A patch of loops poses a chemical problem for a helical binder: side chains spaced along rigid helices must fit an irregular surface, covering its nonpolar groups without stranding its polar ones. On this target, a DUF1573 domain-containing protein from Bacteroidota, the patch mixes proline, valine and leucine with charged side chains and exposed backbone. The structures and binding effects described here are computed predictions, not measurements.

The target sequence: MKKFFLFFAVLFATSTLSNAQGVIKFKAESHDFGKIDEGTQATYTFEFTNTGTAPVVIANAQPSCGCTTPDWTKEPVLPGKTGKVTASYNSTGRPGVFNKTITVISNAETPQIALTIKGEVTPKGAEAPAAAPAAAPTVSKTPAAAPAPAAAKKAKKS

The starting 90-residue minibinder: GISLAELYERLLELYRRYRRRENRDAEAFLEFAEDVLREGRRHGLLPVAMQFVMALMPLNFQDASPEVRRYLRRELRRRFRRFRRLAAQQ

Co-folded model of the target and the binder:
């Protein structure tokens, strides 16, 4: 009995420390690109803070389709520090409305978190009436790291 | 003593050193783990150091066989127990 209590005391102490958890708190879990022209590589960076008491390690970010390329902070995100998950959507050949998810897998308290990107791709070949007086909303928000270059050197003949 | 935040910064630097190595096999990871556990013991925070290492092992060996991952878990626990005994002696 006394040896059994000593084992429980040791196990209980380790269990108490294993209850320290990283907590991912994203500023936003969804982003709407609005209308974008076909051929745009639409990129958004989701920022999070570790509001927990242990480091957060992102194991993976799994997109719902191959049209979306994720990237994420590879190092442990220490308590109180910030991390990033970037989503880049390839609109080439994909006109119309899109709604795609990225599942972020981590050691945090909520081990899987879904991030959503959405928007509407305007077909490149569509002849919209030029009389539409829409404010020309280019992808002018540059809140993320450097924008991807749109200049493809050669994309014609294939 | 140091704060928990300071400890984590030191452990992260040890991890960065490990990640810069060309050879990052199981032996290299266990060397990194011992450095982390030693730092945790120095500050009376050995369980915190163990949790840090255990969180990182799967990510550095996700392509390894189940046998290698089992070996690493076993060796990490053995080293943790050794450092725990040393802490109990002072």
């Amino acid at each position: 009995m006394k040896k059994f209590f000593l084992f429980f005391a040791v196990l209980f102490a380790t269990s108490t420390l294993s209850n320290a958890q990283g907590v991912i708190k994203f500023k936003a879990e969804s982003h709407d690109f609005g209308k974008i022209d076909e051929g745009t590589q639409a990129t958004y960076t989701f920022e999070f803070t570790n509001t927990g008491t242990a480091p957060v390690v992102i194991a993976n970010a799994q997109p719902s389709c191959g049209c979306t390329t994720p990237d994420w902070t590879k190092e442990p995100v220490l308590p109180g520090k910030t991390g990033k998950v970037t989503a880049s959507y390839n609109s080439t050949g994909r006109p119309g409305v899109f709604n795609k998810t990225i599942t972020v897998i981590s050691n945090a308290e909520t081990p899987q978190i879904a991030l959503t990107i959405k928007g509407e791709v305007t077909p490149k070949g569509a002849e919209a009436p030029a009389a539409a007086p829409a404010a020309a909303p280019t992808v002018s928000k540059t809140p993320a790291a450097a924008p991807a270059p749109a200049a493809a050197k050669k994309a014609k003949k294939s | 003593g140091i704060s928990l935040a300071e400890l984590y910064e030191r452990l992260l630097e040890l991890y960065r050193r490990y990640r810069r190595r060309e050879n990052r096999d199981a032996e290299a990871f266990l060397e990194f783990a011992e450095d982390v556990l030693r730092e945790g013991r120095r500050h009376g925070l050995l369980p915190v150091a163990m949790q840090f290492v255990m969180a990182l092992m799967p990510l550095n060996f996700q392509d390894a066989s189940p046998e290698v991952r089992r070996y690493l878990r076993r060796e990490l626990r053995r080293r943790f127990r050794r450092f725990r005994r040393l802490a109990a002696q002072q």

The binder meets the target with helices 1 and 3. Each step makes one or more swaps in the baseline, the best design so far. Target residues are always identified as such, and all others belong to the binder.

## Step 1: A55I

A55, on helix 3, only grazes target N107. With A55I, the binder is predicted to grip the target far better. Isoleucine rests against target V57, probably because its larger, branched side chain reaches nonpolar surface that a methyl group cannot. This variant becomes the baseline.

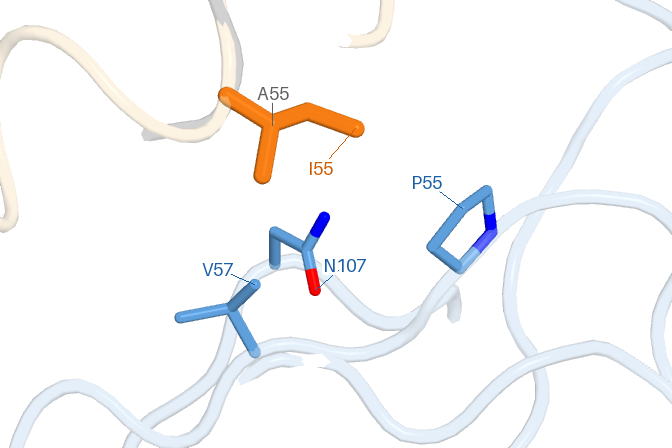
A55I beside target P55, V57 and N107, with the old side chain gray, the new one orange and target residues blue. Each close-up shows one of several predicted models, with close polar atoms joined by dashes; a bond that most other predictions lack is treated as absent in the text.

## Step 2: Y15R+R16M+L56K

Y15 on helix 1 and L56 on helix 3 both touch target P76, while R16 forms a salt bridge with target E75. The Y15R+R16M+L56K change badly hurts predicted binding. No reliable bound structure emerges, and the baseline stands. Placing charges around a proline ring and removing an ion pair could each contribute.

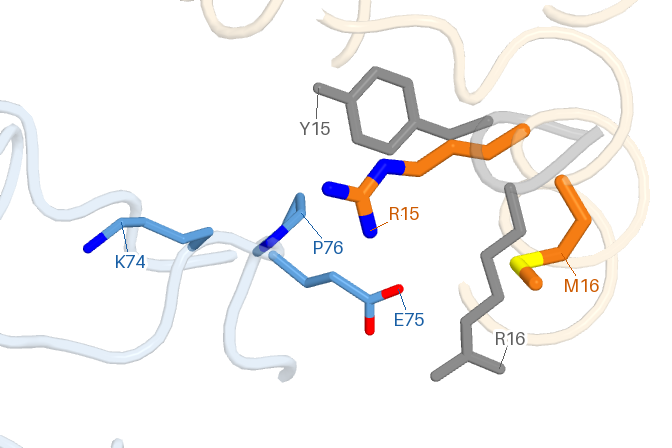
Y15R and R16M overlaid on the baseline pose, with target K74, E75 and P76.

## Step 3: I55Y

I55 lies against target V57. Compared with the baseline, I55Y is predicted to reduce affinity sharply. Tyrosine contacts target N107 instead. Elsewhere, Y8 reaches target A54 and E9 loses a salt bridge with target K81. The long, flat side chain seems unable to fit against the valine, so isoleucine stays.

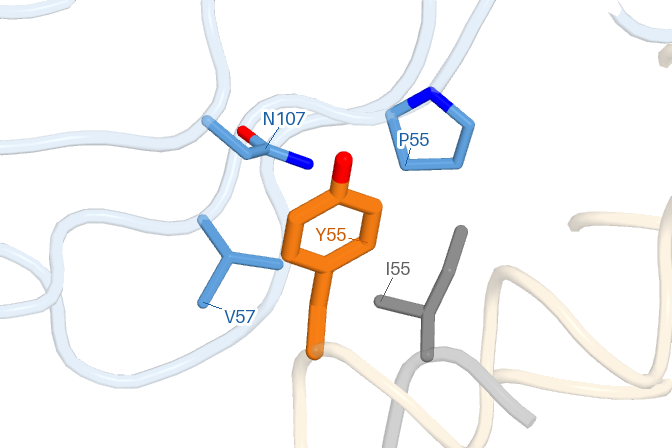
I55Y with target P55, V57 and N107.

## Step 4: Y15E+R16L+L59K

Y15 touches target P76, R16 pairs with target E75, and L59 on helix 3 covers target V57. Think of Y15E+R16L+L59K as a large downgrade to predicted binding. The variant cannot be placed with confidence and is dropped. The new glutamate may repel target E75, and lysine would be costly to bury against a valine.

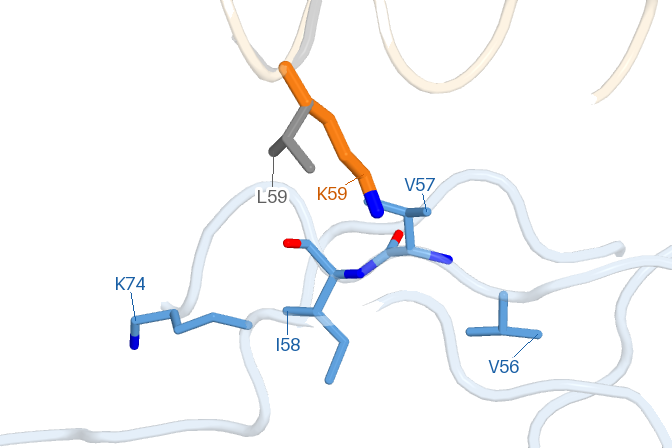
L59K overlaid on the baseline pose, with target V56, V57, I58 and K74.

## Step 5: Y8L+E9T+R16N

On helix 1, Y8 spans target P55, L78 and P79, E9 touches target L78 and pairs with target K81, and R16 pairs with target E75. Introducing Y8L+E9T+R16N greatly lowers predicted affinity. The binding geometry is uncertain, and the baseline holds. An aromatic ring and the ion pairs disappear together, so their costs cannot be separated.

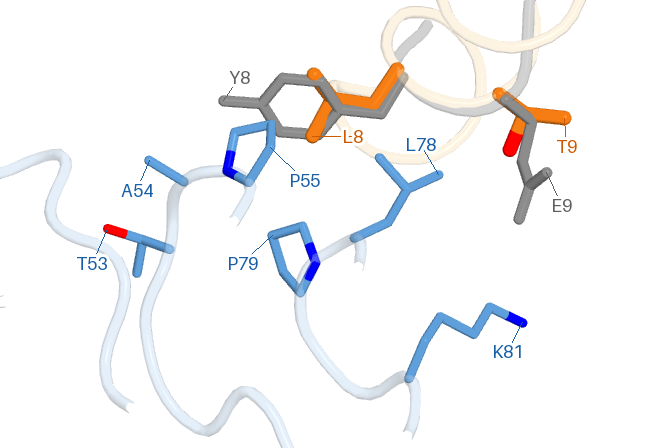
Y8L and E9T overlaid on the baseline pose, with target T53, A54, P55, L78, P79 and K81.

## Step 6: Y8N+L12E+R16Y

L12 sits on target P76 and L78, between Y8, which covers target P55, L78 and P79, and R16, which meets target E75. With Y8N+L12E+R16Y, the binder is expected to grip far worse. No dependable complex results, and the swaps are discarded. Asparagine and glutamate likely prefer water to this nonpolar surface, and the missing arginine may add to the loss.

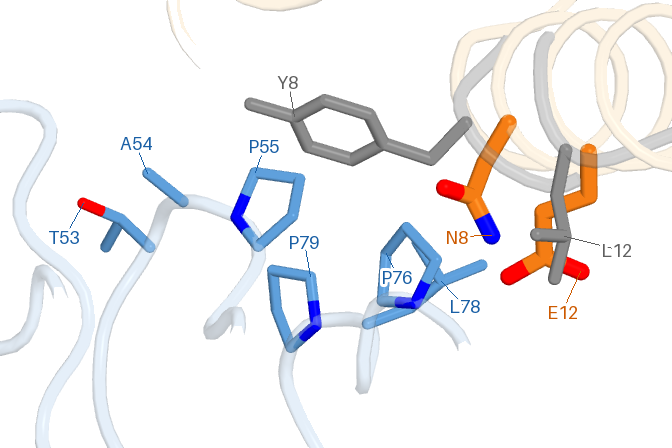
Y8N and L12E overlaid on the baseline pose, with target T53, A54, P55, P76, L78 and P79.

## Step 7: M57F

M57 lies on helix 3 but makes no lasting contact with the target. The M57F change is about neutral for predicted binding. Phenylalanine finds no steady partner either, presumably because this position faces away from the interface. The baseline keeps methionine.

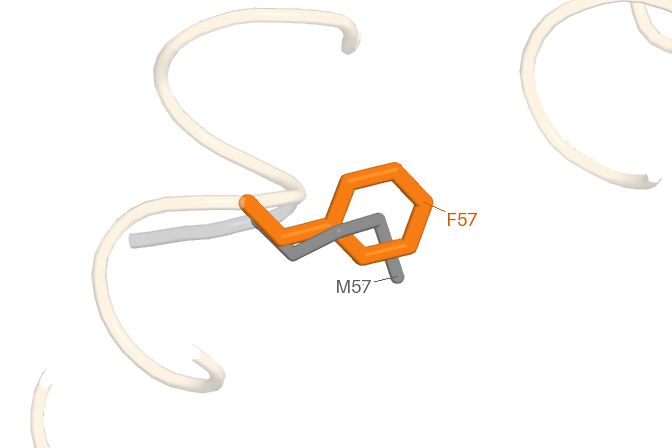
M57F, with no target residue near enough to draw.

## Step 8: F52Y

F52, on helix 3, leans on target P55. Relative to the baseline, F52Y is predicted to reduce affinity. Tyrosine touches target P55 and P76, Y8 reaches target A54, and E9 loses its pairing with target K81. The added hydroxyl may shed water without gaining a hydrogen bond, though the contacts alone do not settle the cause. Phenylalanine stays.

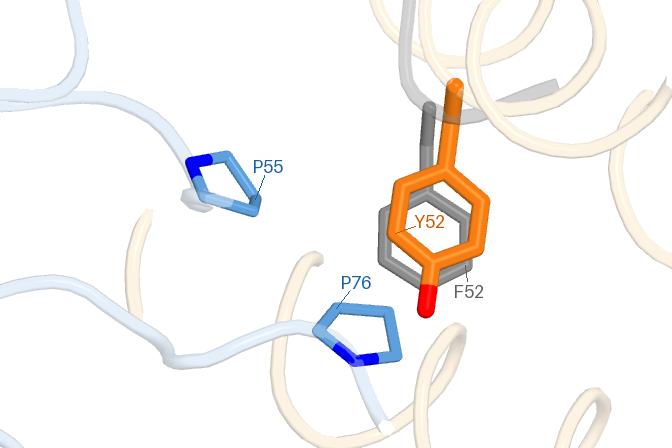
F52Y with target P55 and P76.

## Step 9: Y8V

Y8 lies across target P55, L78 and P79. Think of Y8V as a severe downgrade to modelled binding. The variant has no convincing placement and is set aside. This lone swap isolates position 8: valine is nonpolar, but it is probably too short to replace a broad ring against the prolines.

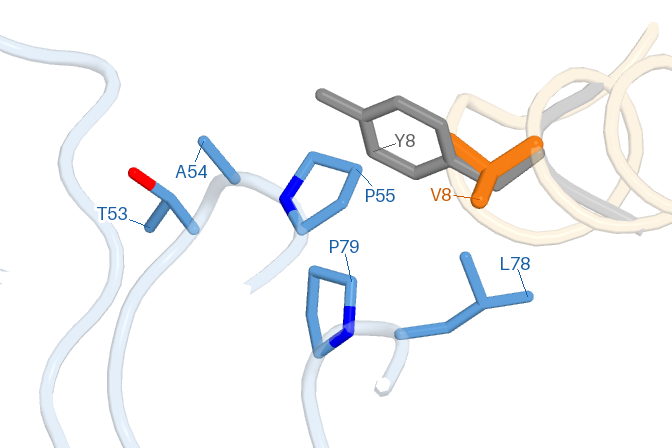
Y8V overlaid on the baseline pose, with target T53, A54, P55, L78 and P79.

## Step 10: L12R+Q51I+L56I

L12 contacts target P76 and L78, and L56 shares that proline. Q51, on helix 3, hydrogen-bonds to the backbone of target A20. Introducing L12R+Q51I+L56I lowers computed affinity steeply. The new contacts are unresolved, and the baseline remains. Arginine brings charge to a nonpolar spot and I51 has no amide for the hydrogen bond, either of which could matter.

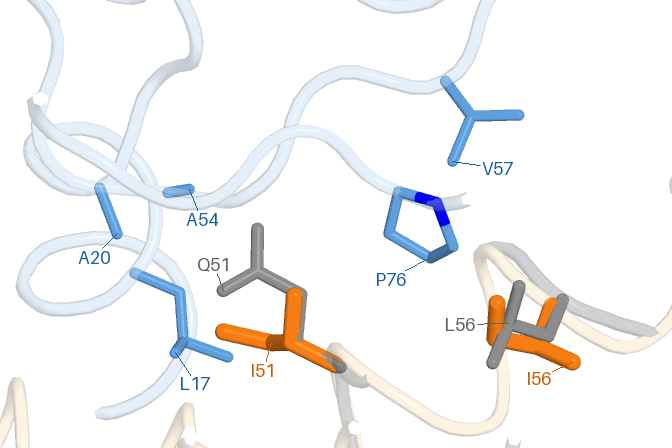
Q51I and L56I overlaid on the baseline pose, with target L17, A20, A54, V57 and P76.

## Step 11: L12F+Q51V

L12 fits against target P76 and L78, while Q51 bonds to the backbone of target A20. With L12F+Q51V, the predicted grip is far worse. No trustworthy arrangement appears, and neither swap is kept. Phenylalanine may be too bulky here, but the loss of the glutamine amide could equally be responsible.

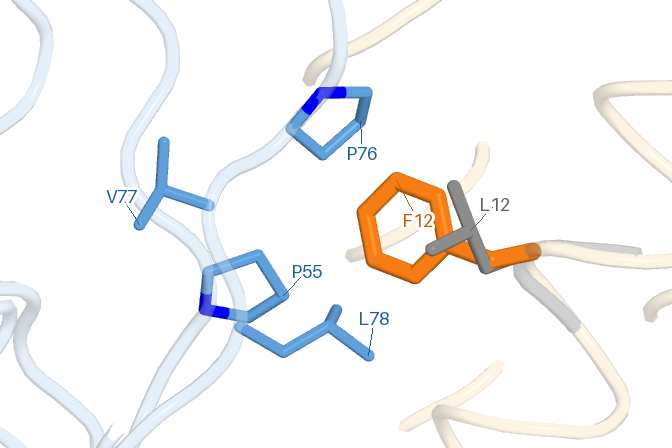
L12F overlaid on the baseline pose, with target P55, P76, V77 and L78.

## Step 12: E9A+L12M+L56R

E9 meets target L78 and K81, L12 meets target P76 and L78, and L56 meets target P76. The E9A+L12M+L56R change greatly hurts modelled binding. The bound structure is in doubt, and the baseline is unchanged. Arginine beside the proline is a plausible cause, although the other swaps may also disturb the packing.

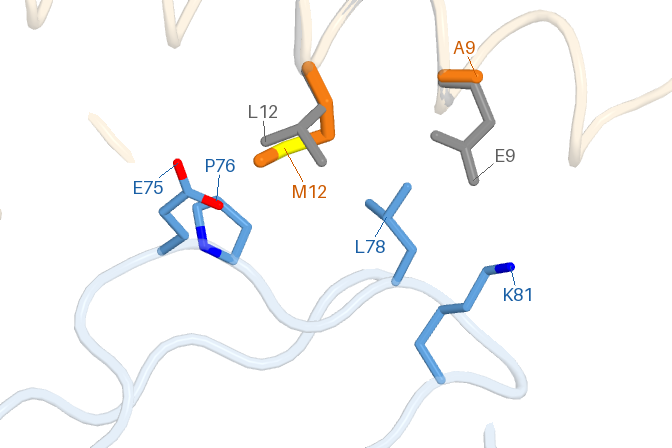
L12M and E9A overlaid on the baseline pose, with target E75, P76, L78 and K81.

## Step 13: R19K+R41L+L59V

R19 on helix 1 and R41 on helix 2 have no persistent target contact, whereas L59 touches target V57. Compared with the baseline, R19K+R41L+L59V is predicted to enhance affinity. V59 touches target A59 as well as target V57, while K19 and L41 stay off the interface. L12 picks up target E75, L56 picks up target V57, and E9 gives up its salt bridge. The compact valine may let helix 3 settle closer, but no variant tests it alone. All three swaps carry forward.

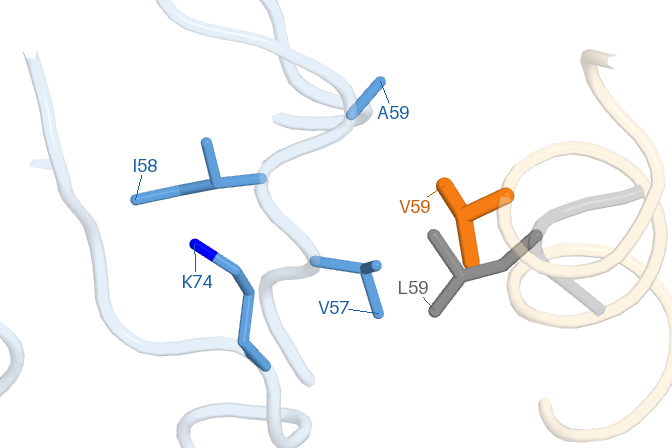
L59V with target V57, I58, A59 and K74.

## Step 14: L56V+V68E

L56 now touches target V57 and P76, while V68 on helix 4 has no regular target partner. Think of L56V+V68E as an upgrade to predicted binding. V56 only brushes those residues, and E68 remains out of contact. Y8 and Q51 gain hydrogen bonds to the backbone of target T53 and A20, respectively, while L12 leaves target E75 and F52 leaves target P76. A shorter side chain may allow a seating that suits these bonds, though E68 could contribute indirectly. Both swaps join the baseline.

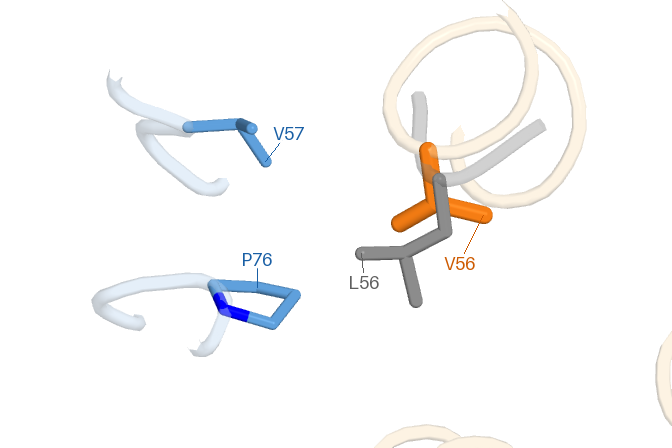
L56V with target V57 and P76.

## Step 15: P47E

P47, on helix 3, has no sustained contact with the target. Introducing P47E keeps predicted affinity about the same. Glutamate likewise finds no partner, which may explain the result, and a new contact between P58 and target F8 brings no evident benefit. The baseline retains proline.

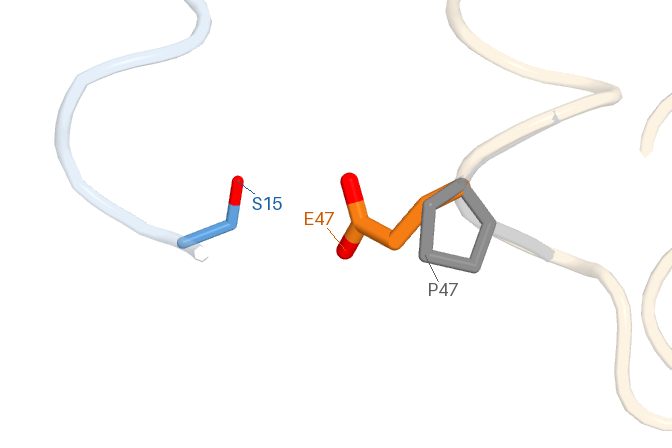
P47E near target S15, with the old binder overlaid on the new pose.

## Step 16: L12T+V59F

L12 rests on target P76 and L78, and V59 on target V57 and A59. With L12T+V59F, the binder is predicted to grip far worse. Threonine scarcely reaches leucine's former partners. Phenylalanine keeps those of valine, but the binder shifts. F52 gains target P76, while Y8 and the loop residue Q62 lose hydrogen bonds to the backbone of target T53 and A59, respectively. Too little bulk at one position and too much at the other may unseat the helices. Neither swap is kept.

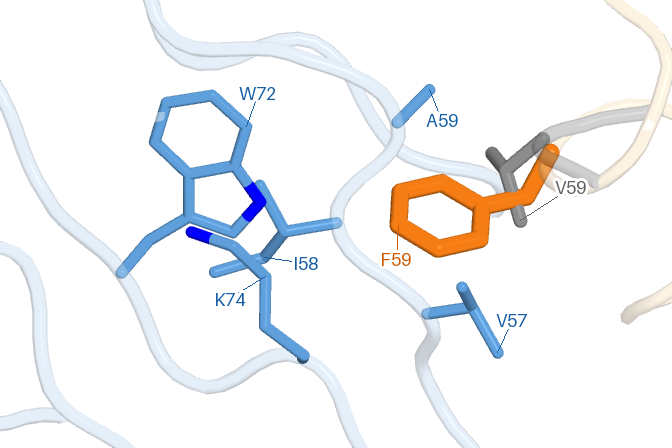
V59F near target V57, I58, A59, W72 and K74, with the old binder overlaid on the new pose.

## Step 17: E9A+I55T+V59L

E9 touches target L78, I55 touches target V57, and V59 spans target V57 and A59. The E9A+I55T+V59L change strongly hurts predicted binding. A9 hardly reaches target L78. T55 and L59 still meet target V57, but target A59 loses both its contact with position 59 and its bond to Q62. Thinner nonpolar coverage and the lost bond probably outweigh a new contact between Y8 and target A54. The baseline stands.

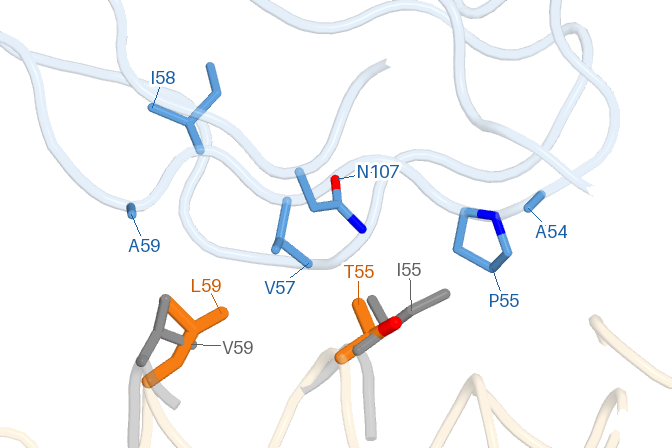
V59L and I55T with target A54, P55, V57, I58, A59 and N107.

## Step 18: Y15F+M57F+V59I

Y15 lies on target P76, V59 lies on target V57 and A59, and M57 is off the interface. Against the baseline, Y15F+M57F+V59I is predicted to reduce affinity. Contacts at the swapped positions are unchanged, yet Q62 loses its bond to target A59. Since M57F alone is neutral in step 7, the extra bulk of I59 or the missing tyrosine hydroxyl is the likelier cause. The variant is set aside.

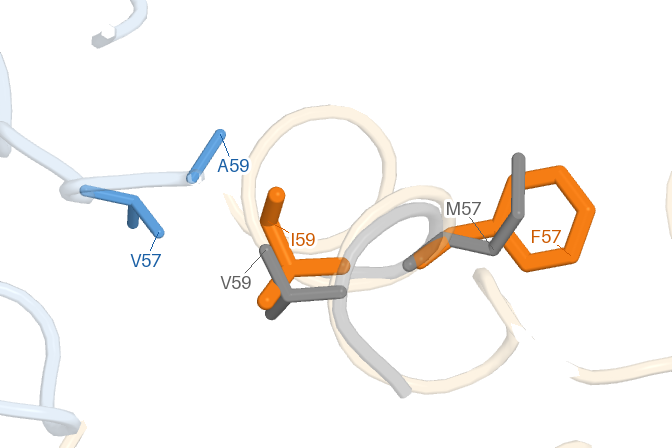
V59I and M57F with target V57 and A59, the old binder overlaid on the new pose.

## The resulting design

The best design overall comes from step 14 and carries R19K+R41L+A55I+L56V+L59V+V68E. It is predicted to bind far better than the starting design, and its interface is modelled with confidence.

Its sequence: GISLAELYERLLELYRRYKRRENRDAEAFLEFAEDVLREGLRHGLLPVAMQFVMIVMPVNFQDASPEERRYLRRELRRRFRRFRRLAAQQ

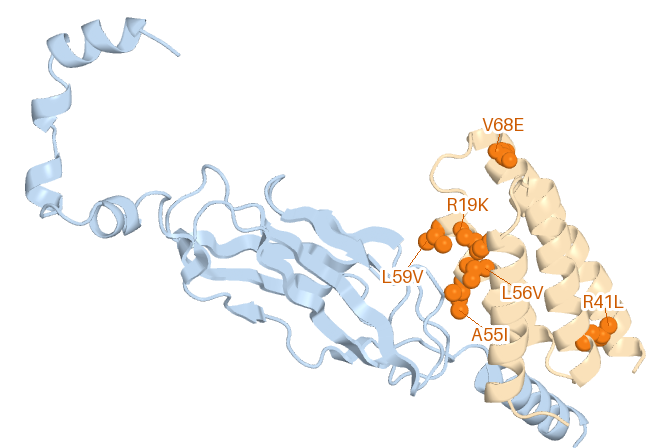
The whole final complex, with the target pale blue, the binder pale orange and side chains that differ from the start as orange spheres.

On helix 1, the predictions favor tyrosine at position 8, covering target P55, L78 and P79 and bonding to the backbone of target T53. They also favor leucine at 12 against target P76 and L78, with Y15 on target P76 and R16 paired with target E75, although these positions are tested only in combined swaps. E9 touches target L78, but its salt bridge appears dispensable.

On helix 3, the clearest preferences are isoleucine at 55 against target V57 and phenylalanine at 52 against target P55. Compact valines at 56 and 59 accompany further predicted gains, and V48 touches target L17. The amides of Q51 and Q62 flank this nonpolar cluster with hydrogen bonds to the backbone of target A20 and A59.

The predictions argue against shrinking position 8, adding a hydroxyl at 52, or placing alanine or tyrosine at 55. Less directly, they caution against charge at 12, 15, 56 or 59, anything larger than valine at 59, and the loss of glutamine at 51. This target appears to want closely sized nonpolar side chains at the center of the interface, with polar partners around its edge.